# Fitting a nanobody to a bacterial RNA phosphodiesterase

The surface this nanobody covered on bacterial RNA 2',3'-cyclic phosphodiesterase was built from several strands and their neighboring loops, with aromatic side chains lying among arginines and lysines. The binder met it with two loops, CDR2 and CDR3. All structures and binding changes described here were computed, and none was measured.

Target sequence: MIRTFIALPIPDDIKKALGDAICSLRSTNSSVRWVRPDNIHLTLKFLGGINEDLVDPISMELDKVAAHYGELNLTLSGLGVFPGIHRPRVVWAGLEGDTGPLVKMASSVDAMCVKFGINPDKRPCSPHITLGRLKTPSMVDLGIHLGSKNYRAKEVVFYRSELLPQGARYTILHTSNLGHKGG

Starting nanobody: QVQLVESGGGLVQAGDSLRLACAASGITLSFYDIGWFRQAPGKEREYIARIEAINGATYYADSVKGRYTISRDNAKNTAYLQMNSLKPEDTANYYCAATDPRDLDTGENEMDYWGQGTQVTVSS

Predicted starting complex, target first:
Amino acid sequence: MIRTFIALPIPDDIKKALGDAICSLRSTNSSVRWVRPDNIHLTLKFLGGINEDLVDPISMELDKVAAHYGELNLTLSGLGVFPGIHRPRVVWAGLEGDTGPLVKMASSVDAMCVKFGINPDKRPCSPHITLGRLKTPSMVDLGIHLGSKNYRAKEVVFYRSELLPQGARYTILHTSNLGHKGG
Amino acid sequence: QVQLVESGGGLVQAGDSLRLACAASGITLSFYDIGWFRQAPGKEREYIARIEAINGATYYADSVKGRYTISRDNAKNTAYLQMNSLKPEDTANYYCAATDPRDLDTGENEMDYWGQGTQVTVSS
């Protein structure tokens, strides 16, 4: 059994911008466990533990799903928290742009996974990039400017995740290219 | 308001079995990864069992593998830890915890919600 998920990777220049934001936020938010910039990603579906024999057939189906969608133009859209400012648990960067197609792609990936016995996620998709988490809800100061940066998502990646005491280590199992879309 | 409430702890003799329960309110437990942790006096908290929301995959620490079984009943919004062949070294405060499986950078000790614990004491 290997622990797995499907995500959009984040380009290096966007990871750098998010890493700089984390660096600025760290000194005034000492209770937040911040995501390592190398681990920043945009999750579409968490599959959990799967039999390794499923890696190849899932990869083949993921290629078919990805080919149905064009590349996505996305823009960073400020900072926020879940579930809310009074009892924050997660600090995130928001997204604008092709978020409608992004949500539809996540739904298609979810439906694909059902074919392999993986239960659908019934909670609403809210496009965001996790930057950090709080063990105990505490006050969070988000009083920095996150510059608006555009990027194009070109691929969907099937990852293995290994849980280590200090965080997760990701390994690429398969990369699927999004279809080309004029303009 | 989210609450996780553990029950089923107590004093037992070595070799006995116990079943712990973790009843959830304020969340639908089937959407969350659920973990059981334990902490003996003067020791660090130990992750001992996990059941995943998505596919029900289970993971166990080597110290309890083959003796403990994690499960859940989604209709009762409750998770369970069946503990068999208990040993004195299993004496600890036992906690259930839940986390959103979609927050993937979370380490083993970074659960979103924690119960208050239930004491298990195993006499020799």
């Amino acid at each position: 059994m290997i622990r797995t998920f499907i995500a959009l990777p984040i380009p290096d220049d966007i990871k750098k911008a998010l890493g700089d934001a984390i660096c600025s936020l760290r000194s005034t938010n000492s209770s937040v466990r911040w995501v390592r910039p190398d681990n920043i990603h945009l999750t579409l579906k968490f599959l959990g533990g799967i039999n390794e024999d499923l890696v190849d057939p899932i990869s083949m189906e993921l290629d078919k799903v990805a080919a149905h969608y064009g590349e996505l133009n996305l823009t960073l859209s400020g900072l926020g928290v879940f579930p809310g400012i009074h009892r924050p648990r997660v600090v995130w960067a928001g997204l604008e742009g092709d978020t409608g197609p992004l949500v539809k792609m996540a739904s298609s990936v979810d439906a694909m996974c059902v074919k392999f016995g993986i239960n659908p996620d019934k909670r609403p998709c809210s496009p965001h990039i996790t930057l950090g988490r709080l063990k105990t809800p505490s006050m969070v100061d988000l009083g920095i400017h996150l510059g608006s940066k555009n990027y194009r998502a070109k691929e969907v990646v099937f990852y293995r995740s290994e849980l280590l005491p200090q965080g997760a280590r990701y390994t690429i199992l398969h990369t699927s290219n999004l279809g080309h879309k004029g303009g | 308001q989210v609450q996780l409430v553990e029950s089923g702890g107590g004093l037992v003799q070595a070799g006995d079995s116990l079943r712990l329960a973790c009843a959830a309110s304020g969340i639908t437990l089937s959407f969350y990864d659920i973990g059981w942790f334990r902490q003996a006096p003067g020791k660090e908290r130990e992750y001992i069992a996990r059941i995943e929301a998505i596919n029900g995959a289970t993971y166990y620490a080597d110290s309890v593998k083959g003796r403990y079984t994690i499960s859940r009943d989604n209709a009762k919004n409750t998770a369970y830890l069946q503990m068999n062949s208990l040993k004195p070294e299993d004496t600890a405060n036992y906690y259930c915890a839940a986390t959103d499986p979609r927050d993937l950078d979370t380490g083993e000790n970074e659960m979103d919600y924690w119960g208050q614990g239930t004491q298990v004491t195993v006499s020799s």

Residues are numbered sequentially along each chain, without an antibody numbering scheme. Each trial mutated the incumbent, the best design up to that point, and was compared with it.

## CDR3 and CDR2 at the target's arginines and backbone

The first trial, p.Arg102Tyr, changed a CDR3 arginine that lay against the target's Arg123, positive charge beside positive charge. The variant was predicted to bind more tightly and became the incumbent. Tyr102 rested on the target's Phe46 and Arg123, hydrogen-bonded to Asp121, and reached Arg133 through its backbone. The ring probably helped by removing repulsion while offering a broad face to its neighbors.

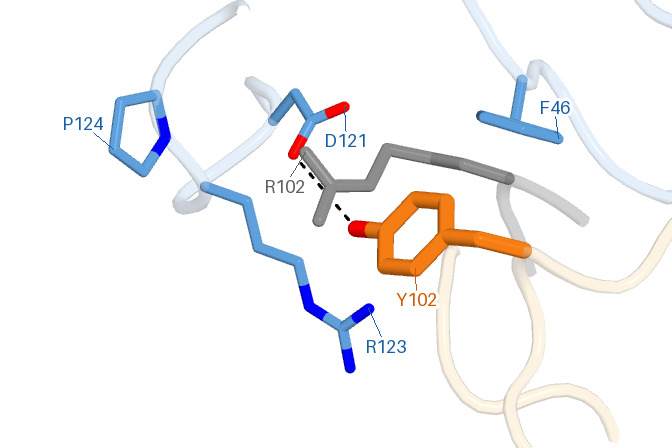
The p.Arg102Tyr site with target Phe46, Asp121 and Arg123, showing the old side chain in gray, the new one in orange and target residues in blue. Throughout, dashed lines are the polar contacts of just the one model drawn; a bond that most other predictions lack is treated as absent in the text.

Next door, p.Asp103Lys reversed the charge of a binder residue that leaned on the target's Arg133 and formed a salt bridge with it. With lysine in place, predicted binding fell steeply, and the mutation was dropped. The complex could not be modelled reliably, so the new contacts were unknown, but turning an attraction into a repulsion was the likely cause.

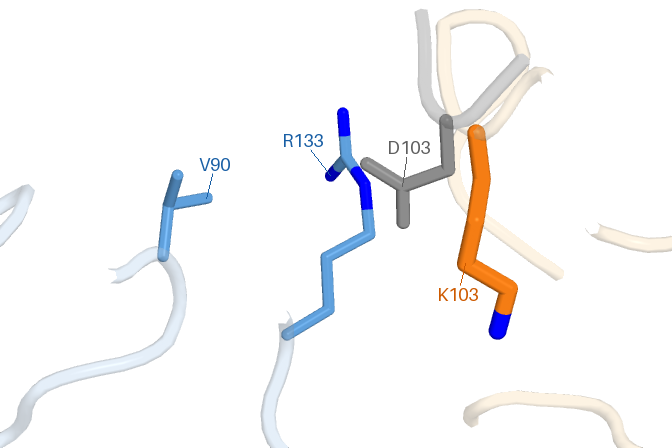
The p.Asp103Lys site with target Val90 and Arg133.

One trial combined p.Asn55Leu and p.Asp103Glu. In CDR2, Asn55 had hydrogen-bonded to the backbone of the target's Leu47 and Gly49, while Asp103 paired with Arg133. The modelled effect was a large loss of binding, and both mutations were discarded. Again no trustworthy structure emerged. Leucine's side chain cannot form hydrogen bonds, and glutamate holds its charge farther out, so either could have been responsible.

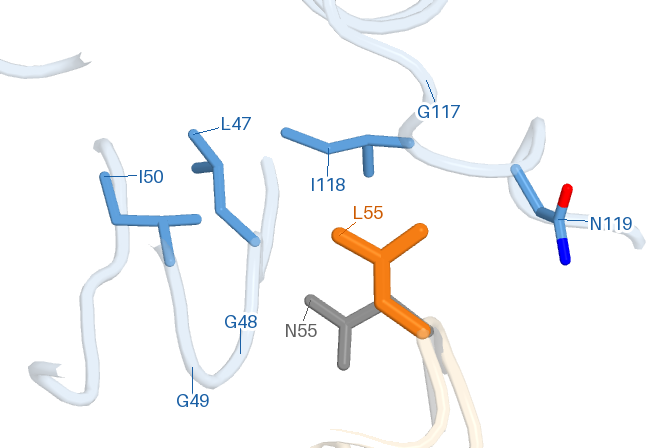
The p.Asn55Leu site with target Leu47, Gly48, Gly49 and Asn119.

The mutation p.Thr106Ser removed a methyl group from a CDR3 residue that only brushed the target's Arg33, Leu163 and Gly167. Once it was introduced, the nanobody was expected to bind much more tightly, and this design became the incumbent. Ser106 hydrogen-bonded to Arg33, and the binder's Glu110 gained a backbone hydrogen bond to the target's Lys135. Shedding the branch may have let the loop settle more comfortably against these basic residues.

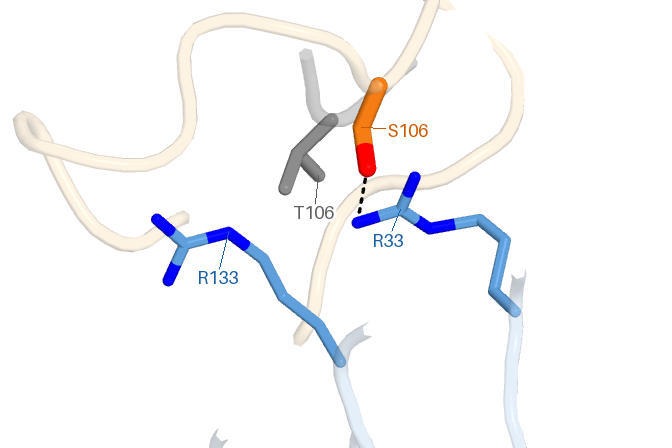
The p.Thr106Ser site with target Arg33 and Arg133.

By now the binder's Asp103 formed salt bridges with the target's Arg33 and Arg133, and its backbone bonded to Arg3. The next trial neutralized it with p.Asp103Ser. This variant was predicted to bind less tightly and was set aside. Serine still touched Arg133 and hydrogen-bonded to it, but the salt bridges were gone, suggesting that a neutral polar group could not fully replace the charge.

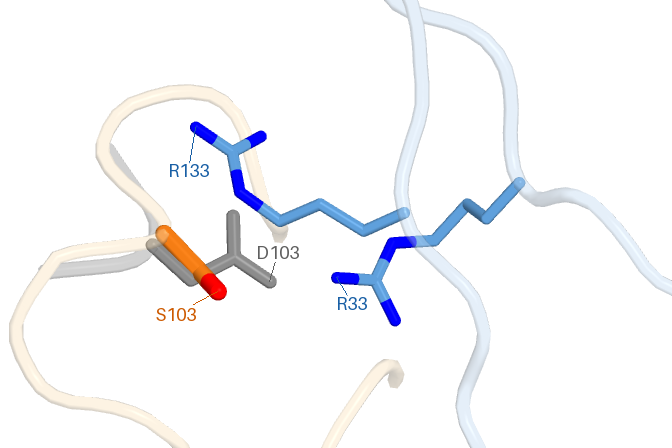
The p.Asp103Ser site with target Arg33 and Arg133.

## The edges of the interface

At the far end of CDR3, p.Tyr113Gln replaced a ring that grazed the target's Arg89. With glutamine in place, computed binding stayed about level, and the incumbent stood. Gln113 made no lasting contact with the target. Some contacts shifted elsewhere, but the tyrosine had apparently contributed little.

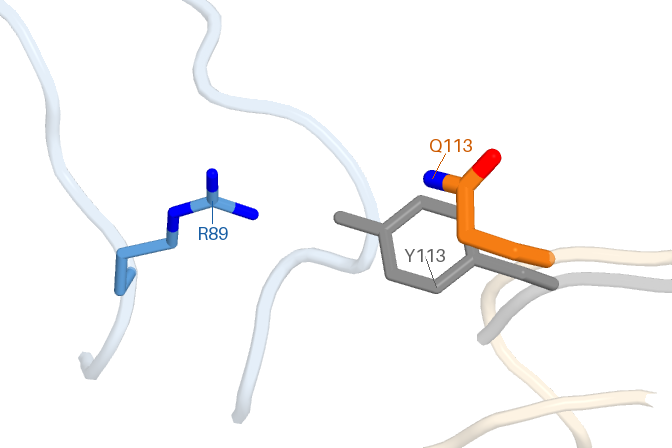
The p.Tyr113Gln site with target Arg89.

Another trial paired p.Tyr59Leu with p.Glu108Asp. Tyr59 in CDR2 lay on the target's Met1. Glu108 in CDR3 lay along the target's Leu163, Leu164 and Pro165, with backbone-to-backbone hydrogen bonds to Leu164 and Pro165. Predicted engagement was reduced, so neither mutation was kept. Leu59 touched Met1 and Ile2, while Asp108 retained only the backbone bond to Leu164. A shorter acid may have suited this nonpolar stretch poorly, though the loss could not be assigned to either mutation.

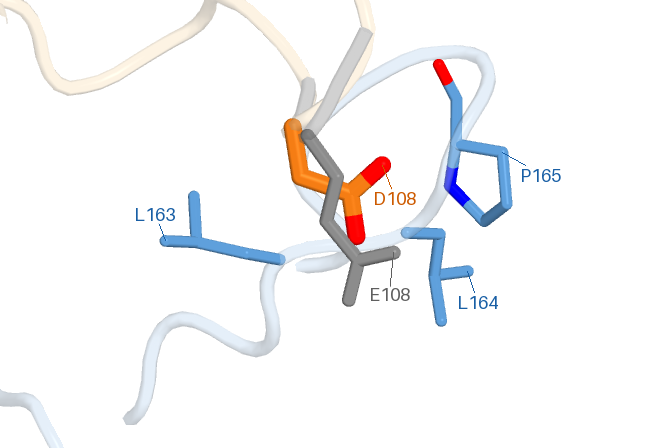
The p.Glu108Asp site with target Leu163, Leu164 and Pro165.

## Around the target's Phe46

The binder's Leu104 nestled against the target's Phe5, His41, Thr43 and Phe46, with a backbone hydrogen bond to Tyr170. The mutation p.Leu104Val shortened it. Once valine was introduced, the modelled nanobody bound more loosely, and leucine stayed. Val104 touched Phe5, Phe46 and Tyr170 but lost His41 and Thr43, and its backbone bond moved to Ser161. Valine branches closer to the backbone and probably could not reach as far into the site.

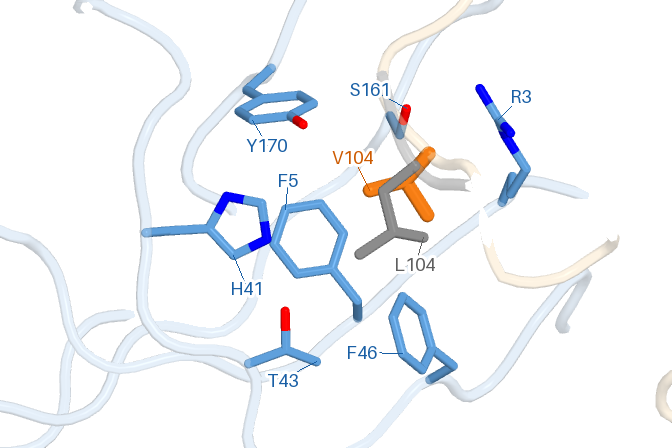
The p.Leu104Val site with target Phe5, His41, Thr43, Phe46, Ser161 and Tyr170.

With p.Tyr102Ile, an aliphatic side chain replaced the binder's ring that rested on the target's Phe46, at a position whose backbone bonded to Arg133. The variant was expected to bind far less tightly and was rejected. Ile102 merely skimmed the target's Val90, Arg123, His128 and Arg133, and the backbone bond disappeared. Hydrophobicity alone seemed insufficient here, where a flat ring could lie between aromatic and arginine neighbors.

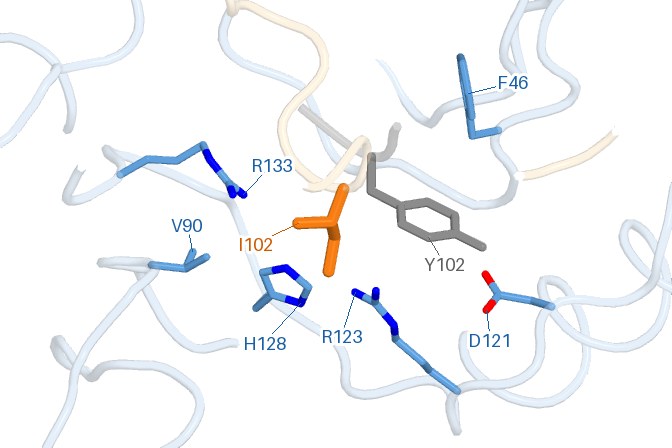
The p.Tyr102Ile site with target Phe46, Val90, Arg123, His128 and Arg133.

Two CDR3 mutations then came together, p.Pro101Ala and p.Glu108Val. Pro101 made only glancing contact with the target's Phe46, and Glu108 ran along the loop from Leu163 to Pro165. With both in place, predicted binding rose, and the double mutant became the incumbent. Ala101 remained just at the edge of Phe46, and Val108 kept only the backbone bond to Leu164.

Elsewhere, the binder's Glu52 gained a salt bridge to the target's Arg3, Arg50 moved near Arg3 and onto Leu163, and Tyr102 came off Phe46. The same Glu52 and Arg50 contacts had appeared with Ile102, so they did not readily explain the gain. Neither mutation was tested alone.

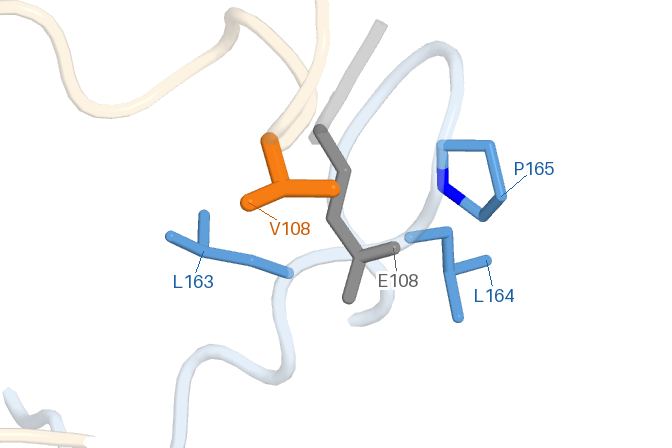
The p.Glu108Val site with target Leu163, Leu164 and Pro165.

## The CDR2 turn

The mutation p.Gly56Asp added an acid where the binder had no persistent contact with the target. Computed engagement was comparable to the incumbent's, and glycine was retained. Asp56 found no partner either, presumably leaving its charge in solvent.

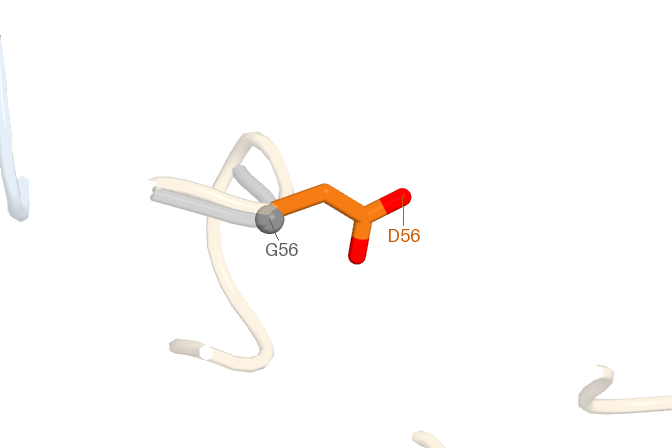
The p.Gly56Asp site, with no target residue close enough to be drawn.

## Beside the target's Arg33 and Lys135

In the incumbent, Ser106 hydrogen-bonded to the target's Arg33 and Lys135. The mutation p.Ser106Val made it branched and nonpolar. Once valine was introduced, the nanobody was predicted to bind more loosely, so serine stayed. Val106 made only faint contact with the target's Arg33, Leu163 and Gly167, as threonine had, and the binder's Asp103 lost its salt bridge to Lys135. The branch may have disturbed the neighboring loop residues.

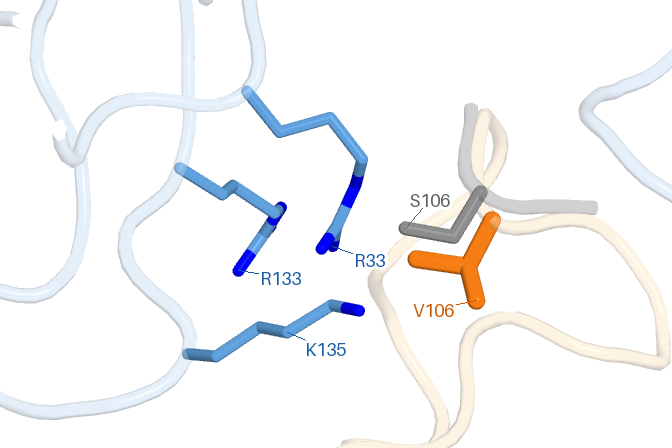
The p.Ser106Val site with target Arg33, Arg133 and Lys135.

A larger side chain replaced the same hydrogen-bonding serine in p.Ser106Ile. This variant was expected to bind less tightly and was not kept. Ile106 did press against the target's Arg33, but the binder's Asp103 and Glu110 both lost their bonds to Lys135. The added packing apparently failed to make up for that disruption.

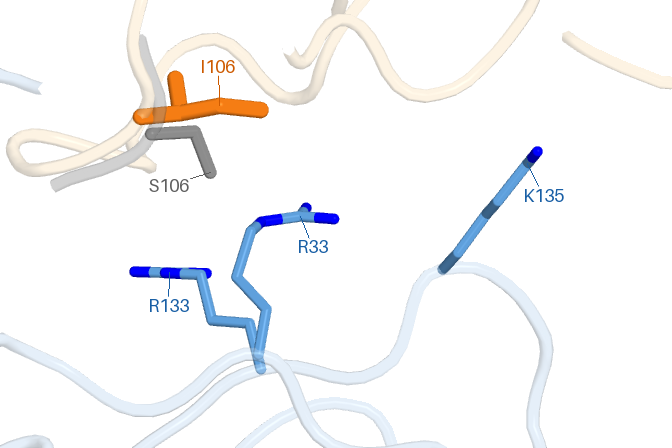
The p.Ser106Ile site with target Arg33, Arg133 and Lys135.

The mutation p.Ser106Gly removed the side chain altogether, along with the hydroxyl that served the target's Arg33 and Lys135. With glycine in place, modelled binding held roughly level, and the incumbent remained. Gly106 hardly met the target, while the binder's Asp105 gained a backbone bond to Ala168 and Glu110 lost its salt bridge to Arg33. Serine's hydrogen bonds therefore looked dispensable. Threonine, valine and isoleucine all branch at the first side-chain carbon, and avoiding that bulk probably mattered more.

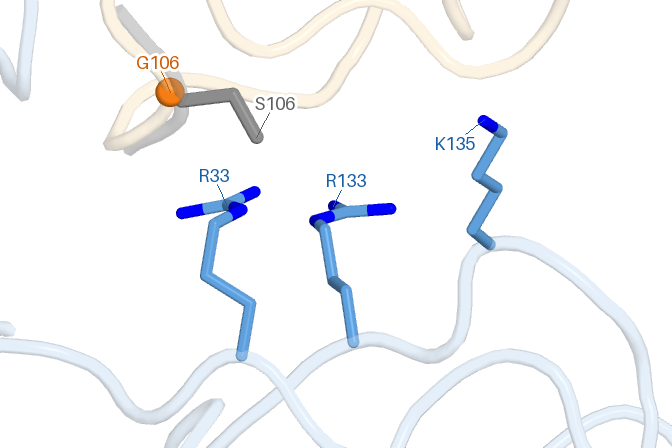
The p.Ser106Gly site with target Arg33, Arg133 and Lys135.

Farther along CDR3, p.Met111Ser shrank a residue at the fringe of the target's Lys135. The predicted effect on engagement was negligible, and the mutation was not carried forward. Ser111 had the same marginal contact, suggesting that methionine's length did little for the interface.

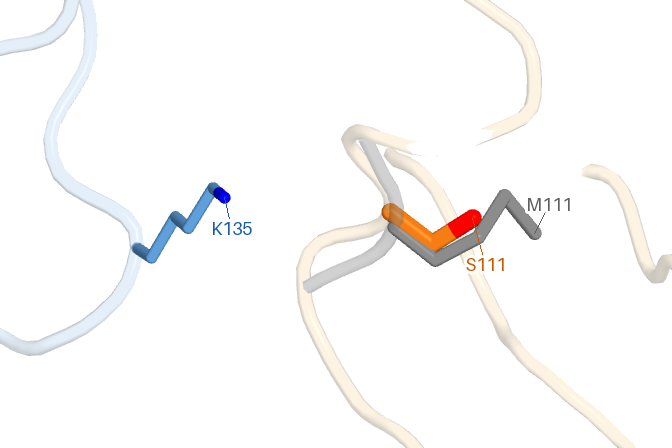
The p.Met111Ser site with target Lys135.

## The aromatic patch and the adjoining basic cluster

The mutation p.Leu104Asp put a charge where the binder's leucine sat against the target's Phe5, Thr43 and Phe46. Once it was introduced, the nanobody was predicted to bind about as before, and the incumbent kept its leucine. Asp104 hydrogen-bonded to the target's His41 and Thr43, still touched Phe46, and preserved the backbone bond to Tyr170. The binder's Asp105 also gained bonds to Arg33 and Asn39. Aspartate branches at the same point as leucine, so it may have matched the site's shape better than valine while trading packing for polar contacts.

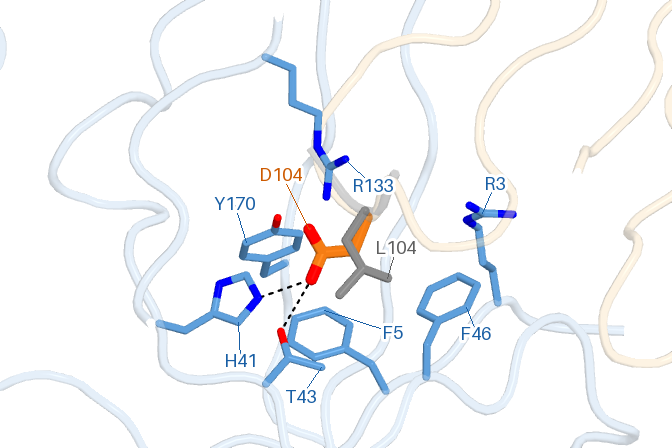
The p.Leu104Asp site with target Phe5, His41, Thr43, Phe46 and Tyr170.

In CDR2, p.Ile54Val trimmed a residue that rested on the target's Phe46 and bonded through its backbone to Asn119. The variant was expected to bind about as well as the incumbent, which stayed unchanged. Val54 preserved both interactions, so isoleucine's extra carbon seemed unnecessary.

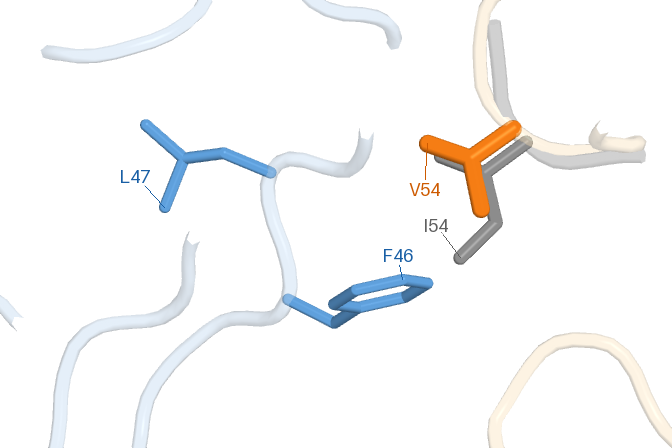
The p.Ile54Val site with target Phe46 and Leu47.

The mutation p.Asp103Lys was also tried on this later incumbent, where the aspartate formed salt bridges with the target's Arg33, Arg133 and Lys135. With lysine in place, computed binding fell sharply, and aspartate was retained. Lys103 kept the backbone bond to Arg3 and still lay against Arg133, but the salt bridges vanished. The binder's Ser106 and Glu110 also let go of Lys135. A positive charge within this basic cluster probably unsettled the surrounding network.

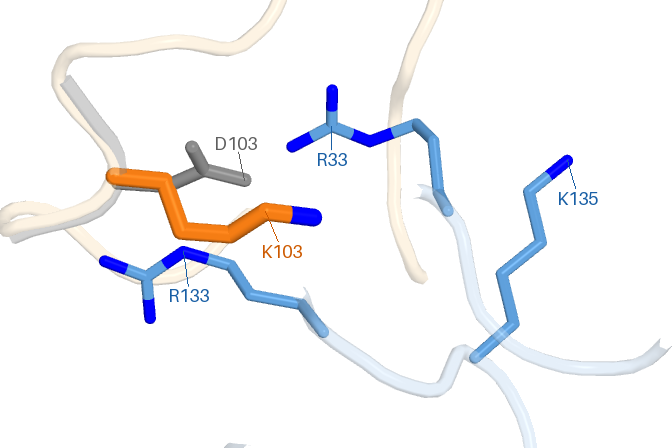
The p.Asp103Lys site with target Arg33, Arg133 and Lys135.

## What this target wants from a binder

The best design carried p.Pro101Ala, p.Arg102Tyr, p.Thr106Ser and p.Glu108Val. It was predicted to bind far more tightly than the starting nanobody, with a confidently modelled interface.

Final nanobody: QVQLVESGGGLVQAGDSLRLACAASGITLSFYDIGWFRQAPGKEREYIARIEAINGATYYADSVKGRYTISRDNAKNTAYLQMNSLKPEDTANYYCAATDAYDLDSGVNEMDYWGQGTQVTVSS

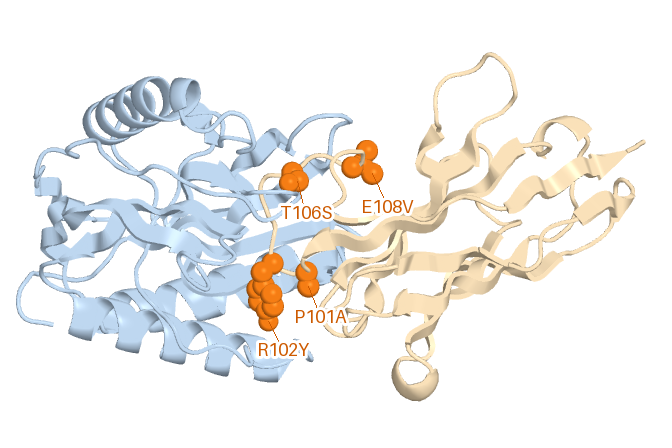
The whole final complex, with the target in pale blue, the binder in pale orange and side chains that differ from the start as orange spheres.

The predictions favored a CDR3 anchored by Asp103, whose negative charge faced the target's Arg33, Arg133 and Lys135. The binder's Asp100, Glu110 and Asp112 added salt bridges nearby, though they were never varied. Position 102 did best with tyrosine beside the target's Arg123, and position 106 with a small, unbranched serine or glycine. Position 104 accepted leucine or aspartate at the target's Thr43 and Phe46. Ala101 and Val108 were supported only as a pair.

In CDR2, the modelled interface had isoleucine or valine at 54 against the target's Phe46, with Glu52 and Asn55 bonding to the target's backbone. Binder positions 56, 111 and 113 tolerated the substitutions tried. The predictions argued against a positive or neutral replacement for Asp103, arginine or isoleucine at 102, and side chains that branch close to the backbone at 104 or 106.